The target is shikimate kinase from Candidatus Melainabacteria, an enzyme that phosphorylates shikimate. Its site combines nonpolar side chains, including Phe49, Phe57, Leu120 and Ile129, with charged ones such as Glu54, Arg118, Arg132 and Arg137.

Target sequence: MNKNIVLIGLMGSGKSTIGKCLAEKTSMEFFDTDELIIQKAGKPISKIFEDAGEPFFRDLESEAIEEVSKKQNAVISTGGGAVLRDENMENLKKSGILFFLQASPETLYERVKDDKSRPLLRGDDPAGILRRILIARTPFYEQANFNINTENSTVEQVCEEILRLYYGHSN

Starting design, an 82-residue minibinder: MSEEERRKFLKDVALDLIAMLEARKPPPLEEIAEMVRESSDEELRELVKEFLPPGRELSDEEVEEFREVVEEAKKKLFEWGY

The predicted pose of the binder on its target:
Amino acid sequence: MNKNIVLIGLMGSGKSTIGKCLAEKTSMEFFDTDELIIQKAGKPISKIFEDAGEPFFRDLESEAIEEVSKKQNAVISTGGGAVLRDENMENLKKSGILFFLQASPETLYERVKDDKSRPLLRGDDPAGILRRILIARTPFYEQANFNINTENSTVEQVCEEILRLYYGHSN
Amino acid sequence: MSEEERRKFLKDVALDLIAMLEARKPPPLEEIAEMVRESSDEELRELVKEFLPPGRELSDEEVEEFREVVEEAKKKLFEWGY
Repeated sequence: MNKNIVLIGLMGSGKSTIGKCLAEKTSMEFFDTDELIIQKAGKPISKIFEDAGEPFFRDLESEAIEEVSKKQNAVISTGGGAVLRDENMENLKKSGILFFLQASPETLYERVKDDKSRPLLRGDDPAGILRRILIARTPFYEQANFNINTENSTVEQVCEEILRLYYGHSN
Repeated sequence: MSEEERRKFLKDVALDLIAMLEARKPPPLEEIAEMVRESSDEELRELVKEFLPPGRELSDEEVEEFREVVEEAKKKLFEWGY
């Protein structure tokens, strides 16, 4: 099977952790589109946004997604906003099977609350911000081939479920 | 309503507005912020109307403060959602 495994969802959903677990179990290469953007721009995403704004970041994101979508048998983690552009979804679906990693806003916040690399995460009602984003974006995320509830599952359990669906989908 | 309470209320309205506009037509957050900056006071009041409690309208002071908090809300939505 030559299709990629593509993980979509918000921060705290486990895309990187689950993605690395999948890559180890399958011997597939792992790509994180946010890390590719950081490497190519030479600065953190918050600085890209500050210097050049969101449209520039989204263009870099689309370029990264186009690049990774040319891979085969890779595990791909995308940013939380990648699903907002139809061209991104078309590219990812053409070469891969998409898994939406879902959890409640409260669980997403609990998983990321100590991440000091995101200074705007502090403040009033972070779970409320995540809830607003999740509600607005759920119709886009649900275009995935599979929705995976991670709420009360271990990394190993999530990986095993994804692999079962991945190999079952193509066979 | 204290100044702190008013600012929090306006911030929640801005978060709701921006998130909804992003989901409905996927323009960049910058384009949404520009639209808010360029709207008249009356256009802005109409734009946020559905996110306010029934019968609630923004005062002139709240409209001016809302333009400030939109930039903060844009940054938060980007940081949490990119």

Nothing here was measured in a laboratory; every structure and outcome is a computed prediction. Each variant is made from the parent, the best design so far, and compared with it. Edited residues always belong to the binder.

The first variant changes Phe78 to Met and is predicted to be damaging. In the binder's fourth helix, Phe78 rests against the target's Ile45, Phe49, Glu54 and Phe57. With methionine no reliable complex emerges, perhaps because a flexible chain replaces a flat ring poorly.

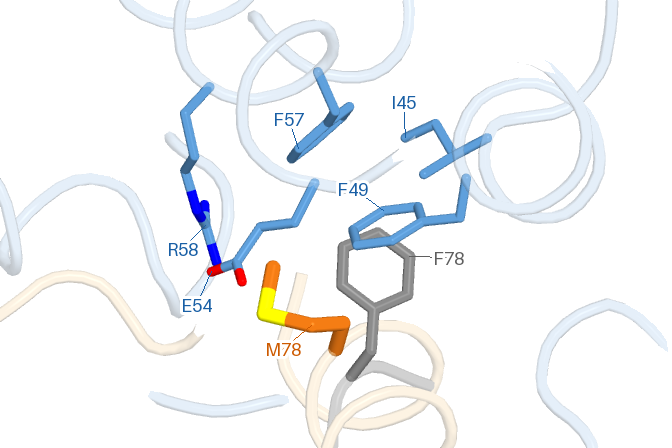
Phe78 to Met near target Ile45, Phe49, Glu54 and Phe57, with the old side chain gray, the new orange and the target blue. In every panel, a dashed line is a polar contact in that particular model; the discussion ignores those that don't recur across predictions.

With Asp16 to Tyr and Trp80 to Arg, computed binding goes down. Asp16, in the first helix, pairs with target Arg132, while Trp80, in the fourth, lies among nonpolar target residues including Met11, Leu121 and Ile129. The variant cannot be placed confidently. Either removing a salt bridge or burying a charge could be responsible.

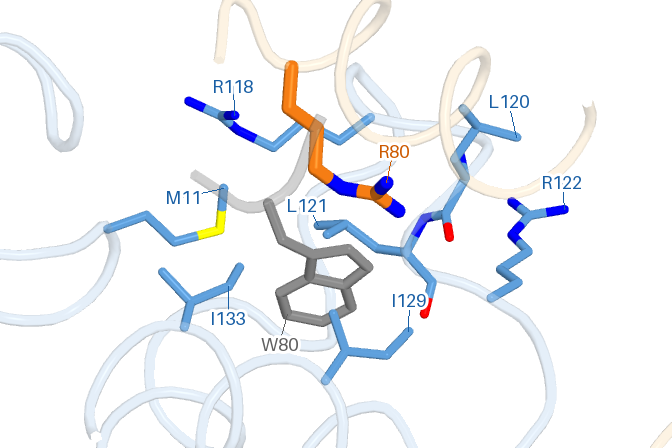
Trp80 to Arg, overlaid on the parent's pose, near target Met11, Leu121 and Ile129.

Gly81 to Ala is expected to reduce affinity. This glycine ends the fourth helix, and its backbone hydrogen-bonds to the target's Arg137 and the target's own Gly81. Alanine leaves the binding mode uncertain, suggesting that the position needs glycine's small size or backbone freedom.

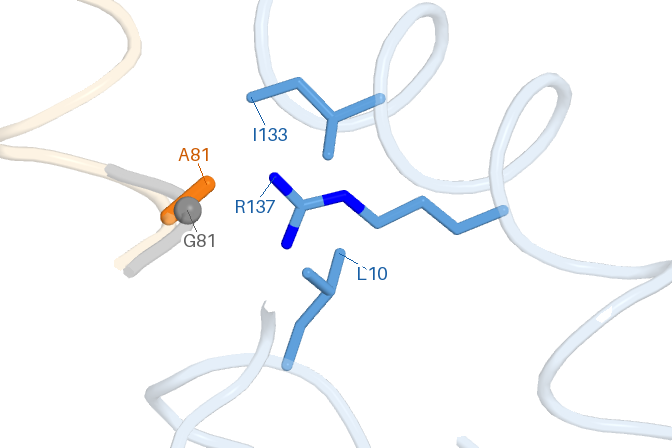
Gly81 to Ala near target Leu10, Ile133 and Arg137.

For Trp80 to Phe, predicted binding is improved, and this variant becomes the parent. Phenylalanine gives up target Tyr109 but keeps Met11, Leu121, Pro126, Ile129 and Leu130. The smaller, wholly nonpolar ring may fit this pocket more comfortably.

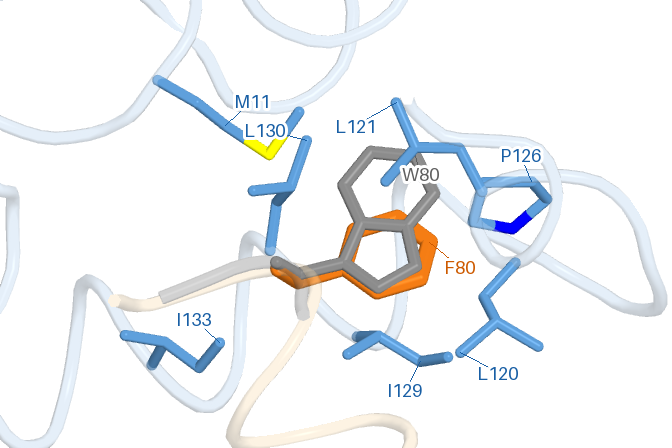
Trp80 to Phe among target Met11, Leu121, Pro126, Ile129 and Leu130.

Phe78 to Met, now made alongside Phe80, is predicted to be severely damaging. The ring's packing against target Ile45, Phe49, Glu54 and Phe57 again gives way to an uncertain complex, so the edit at position 80 does not appear to make it dispensable.

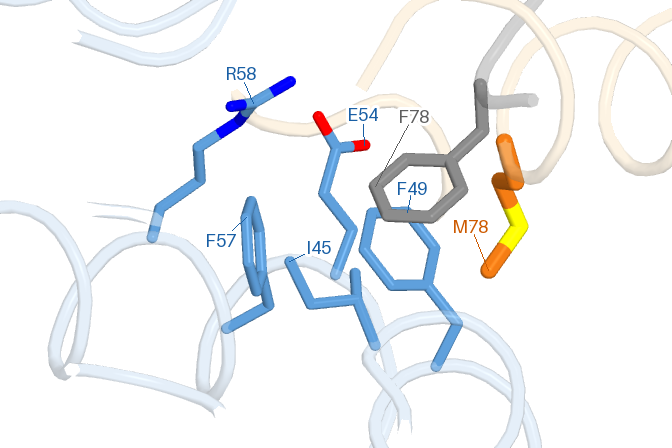
Phe78 to Met beside target Ile45, Phe49, Glu54 and Phe57.

Pro26 to Arg together with Lys76 to Ile is predicted to be advantageous, and both edits carry forward. Loop residue Pro26 touches target Leu84, whereas arginine finds no lasting partner. In the fourth helix, Ile76 forfeits lysine's hydrogen bonds to the target backbone but stays against Ile129, a natural match for a nonpolar side chain. Binder Glu79 and Phe80 also gain contacts with target Leu120. Neither edit can be credited alone.

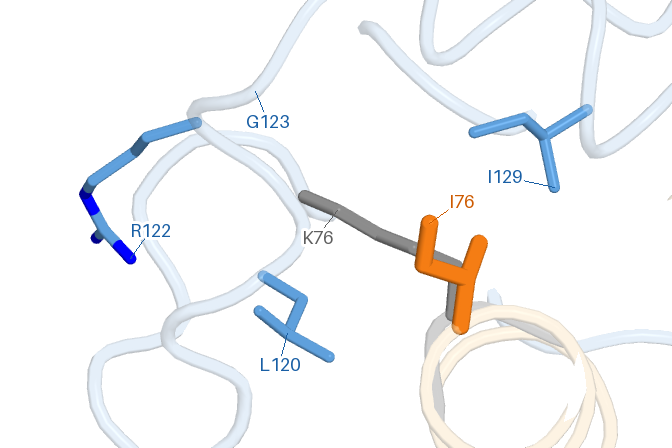
Lys76 to Ile near target Leu120, Arg122 and Ile129.

Predicted binding is reduced by Ala19 to Asp with Tyr82 to Phe. In the first helix, Asp19 gains a salt bridge to target Arg132, but binder Asp12 loses its own. At the binder's terminus, Phe82 keeps the ring packing and backbone bonds, yet without a hydroxyl it loses the hydrogen bond to target Arg118. Either change could contribute.

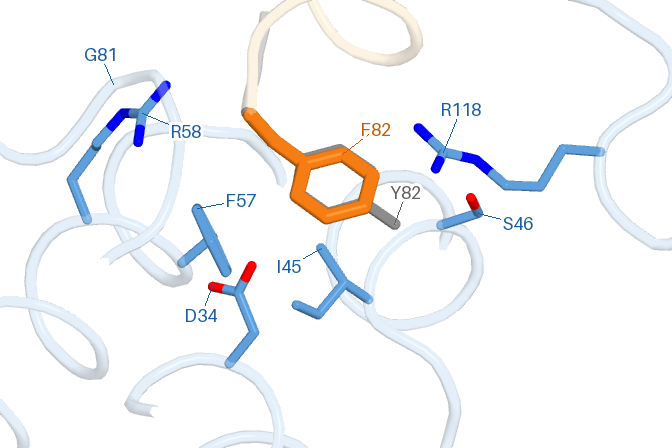
Tyr82 to Phe near target Asp34, Ile45, Phe57 and Arg118.

When Ile76 to Val accompanies Gly81 to Trp, computed binding goes down sharply. Val76 shifts from target Ile129 to Leu120. Trp81 packs against target Ile133 and Arg137 but loses the backbone bond to target Gly81. Its bulk may displace the helix end, although the two edits are not separated here.

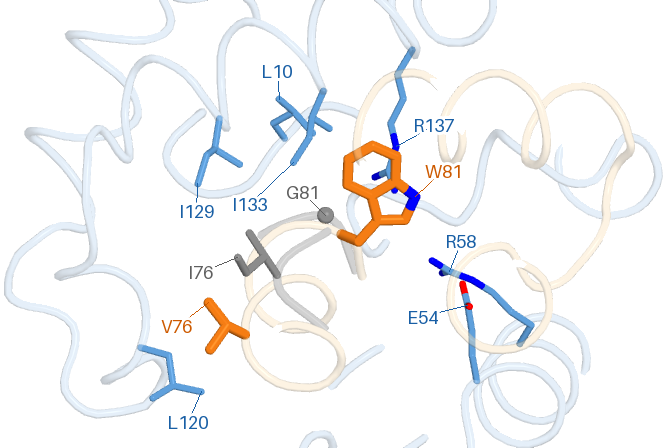
Gly81 to Trp and Ile76 to Val near target Leu120, Ile129, Ile133 and Arg137.

Ile76 to Val alone is expected to reduce affinity. Valine still reaches target Ile129 but, being one carbon smaller, probably covers it less well. The loss is milder than in the preceding pair, which implicates Trp81 there too.

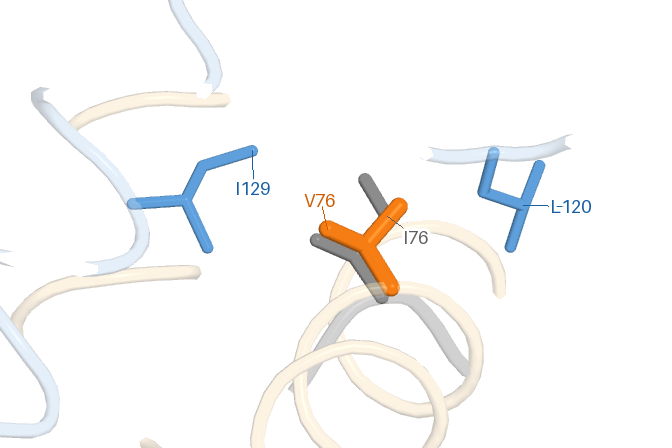
Ile76 to Val beside target Leu120 and Ile129.

Phe78 to Tyr is predicted to be highly damaging. The ring retains target Phe49 and Glu54 but loses Ile45 and Phe57, and binder Tyr82 no longer hydrogen-bonds to target Arg118. The added hydroxyl seems to prevent the ring from seating fully.

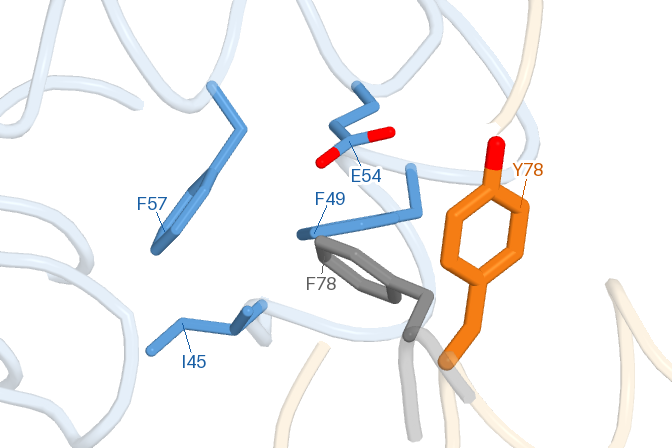
Phe78 to Tyr near target Ile45, Phe49, Glu54 and Phe57.

With Ile76 to Pro, predicted binding is greatly reduced. Proline only grazes target Ile129, and binder Glu79 loses its packing on target Arg118 and its bond to the Leu120 backbone. Lacking an amide hydrogen, proline may also distort the helix that presents these residues.

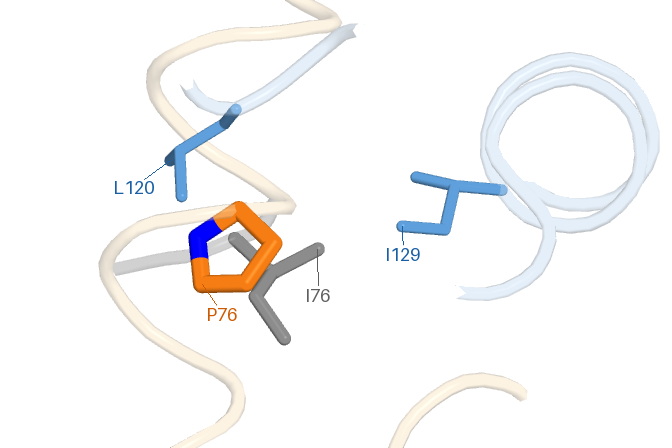
Ile76 to Pro beside target Leu120 and Ile129.

Tyr82 to His is predicted to be tolerated, with essentially no change, so the parent keeps tyrosine. Histidine stops packing on target Arg118 but still hydrogen-bonds to it, touches Ile45 and Phe57, and preserves the backbone bonds to target Gly80 and Gly81. Either polar ring apparently serves.

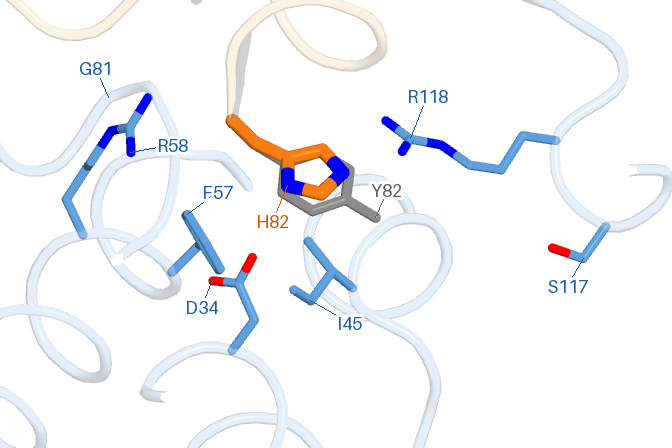
Tyr82 to His near target Ile45, Phe57, Gly81 and Arg118.

Computed binding goes down for Ala19 to Gly combined with Leu29 to Met. Gly19 loses a faint contact with target Arg132, while Met29, in the second helix, meets target Glu54 just as leucine does. These contacts explain little, though glycine may destabilize the first helix.

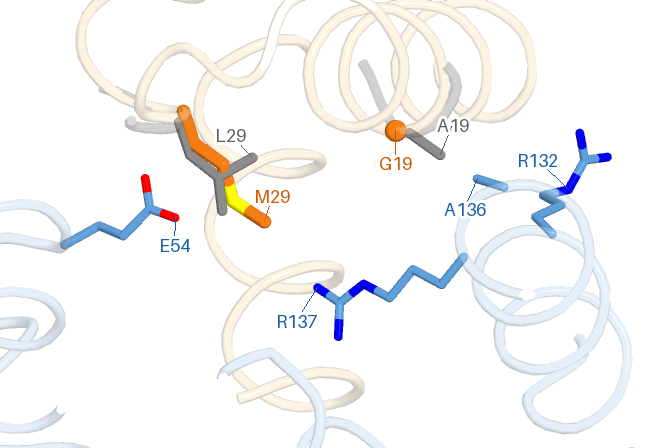
Leu29 to Met and Ala19 to Gly near target Glu54, Arg132 and Ala136.

Lys8 to Gln with Asp16 to Glu is expected to reduce affinity. The first helix loses two salt bridges, from position 8 to target Asp124 and from position 16 to target Arg132. Glutamine lacks the charge, and glutamate's extra length may misplace it; their separate costs are unknown.

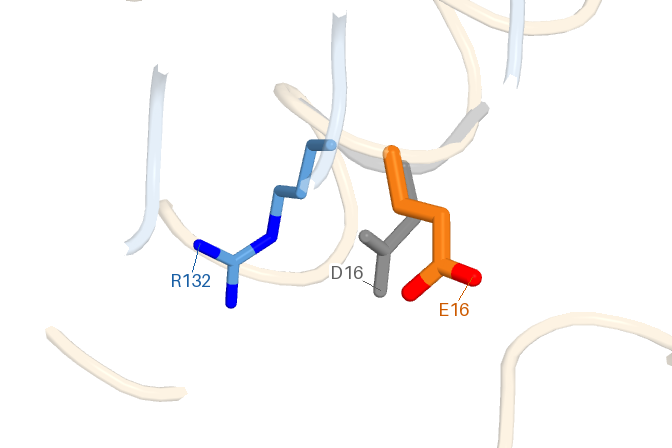
Asp16 to Glu beside target Arg132.

Ala23 to Phe plus Phe80 to Tyr is predicted to be damaging, despite added contacts. In the first helix, Phe23 reaches beyond target Ala136 to Pro139 and Phe140. Tyr80 hydrogen-bonds to the backbone of target Leu120 and Leu121, but stops packing on Leu120, and binder Glu79 loses its bond there. The hydroxyl may compete with Glu79, although Phe23 could also be responsible.

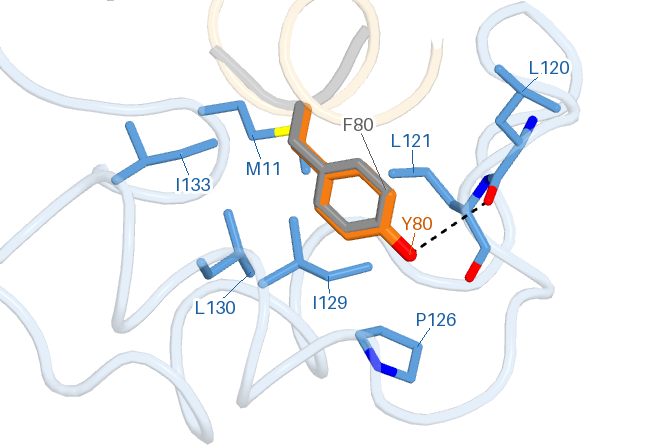
Phe80 to Tyr among target Met11, Leu120, Leu121 and Ile129.

For Lys25 to Arg with Phe80 to Val, predicted binding is reduced. Loop residue Lys25 pairs with target Asp86 and lies against Phe140; arginine holds neither despite its charge. Val80 gains target Ile133 but loses Leu120 and Pro126, and may underfill the pocket. Both edits are plausible causes.

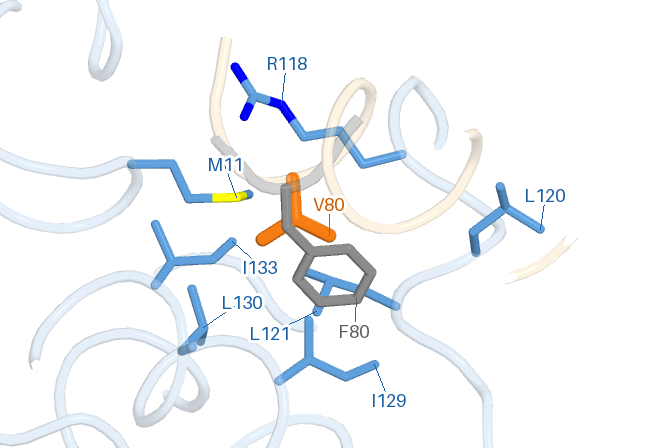
Phe80 to Val near target Leu120, Leu121, Ile129 and Ile133.

Shortening Glu22 to Asp makes computed binding go down. This first-helix residue keeps its salt bridge to target Arg137 and stays near the like-charged Glu54, but no longer packs on Leu84. The extra methylene of glutamate may therefore matter as well as its charge.

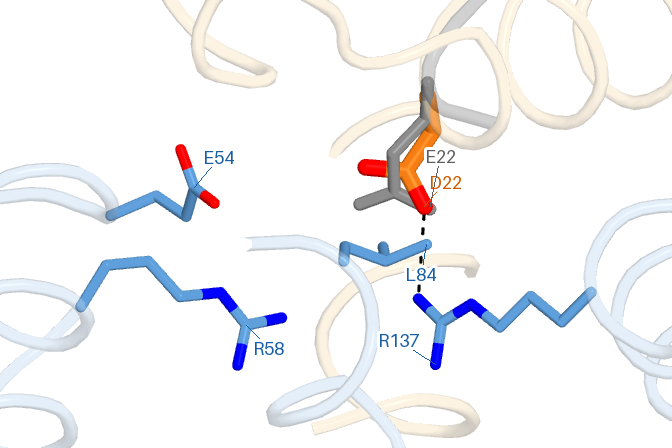
Glu22 to Asp near target Glu54, Leu84 and Arg137.

Leu29 to Ala is expected to enhance affinity greatly, and the edit is kept. Position 29 trades its packing and backbone hydrogen bond with target Glu54 for contact with Leu84. Binder Glu30 gains a salt bridge to target Arg85, binder Lys74 gains one to Glu54, and binder Glu22 no longer sits close to that acid. Removing bulk seems to let the binder settle with its charges better matched.

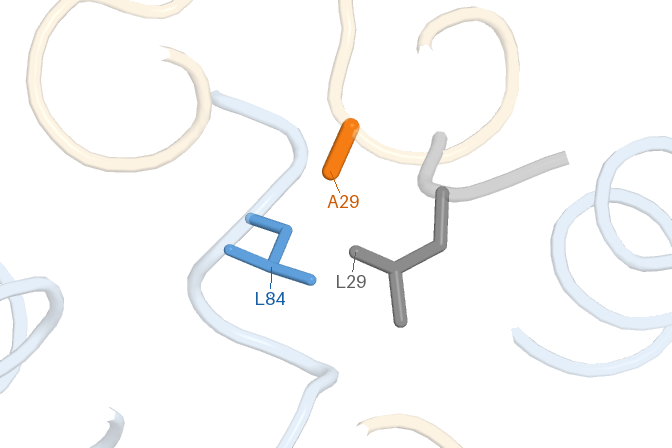
Leu29 to Ala near target Leu84, with the parent overlaid on the variant's pose.

This variant is the best overall, combining Trp80 to Phe, Pro26 to Arg, Lys76 to Ile and Leu29 to Ala. Its interface is modelled with confidence, and its predicted binding is far better than that of the starting design.

Final sequence: MSEEERRKFLKDVALDLIAMLEARKRPPAEEIAEMVRESSDEELRELVKEFLPPGRELSDEEVEEFREVVEEAKKILFEFGY

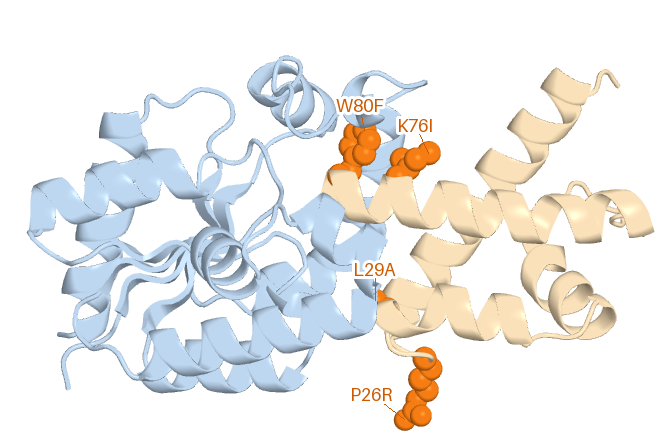
The final complex, with the target pale blue, the binder pale orange and side chains that differ from the start as orange spheres.

Against this target, the predictions favor an interface anchored by binder positions 76 to 82. They favor isoleucine at 76 against target Ile129, phenylalanine at 78 against target Ile45, Phe49 and Phe57, and phenylalanine at 80 in the target pocket around Met11 and Leu121. Glycine at 81 and a polar ring at 82, tyrosine or histidine, supply hydrogen bonds to the target's Gly80, Gly81 and Arg118.

Around this anchor, they favor a small alanine at 29 and complementary charges: binder Glu22 with target Arg137 and, on less direct evidence, binder Lys8, Asp16 and Lys25 with target Asp124, Arg132 and Asp86. They disfavor valine or proline at 76, methionine or tyrosine at 78, added bulk at 81 and a shorter acid at 22. Across these models, extra contacts or a conserved charge do not ensure better predicted binding; the side chain's size and shape must also suit its place.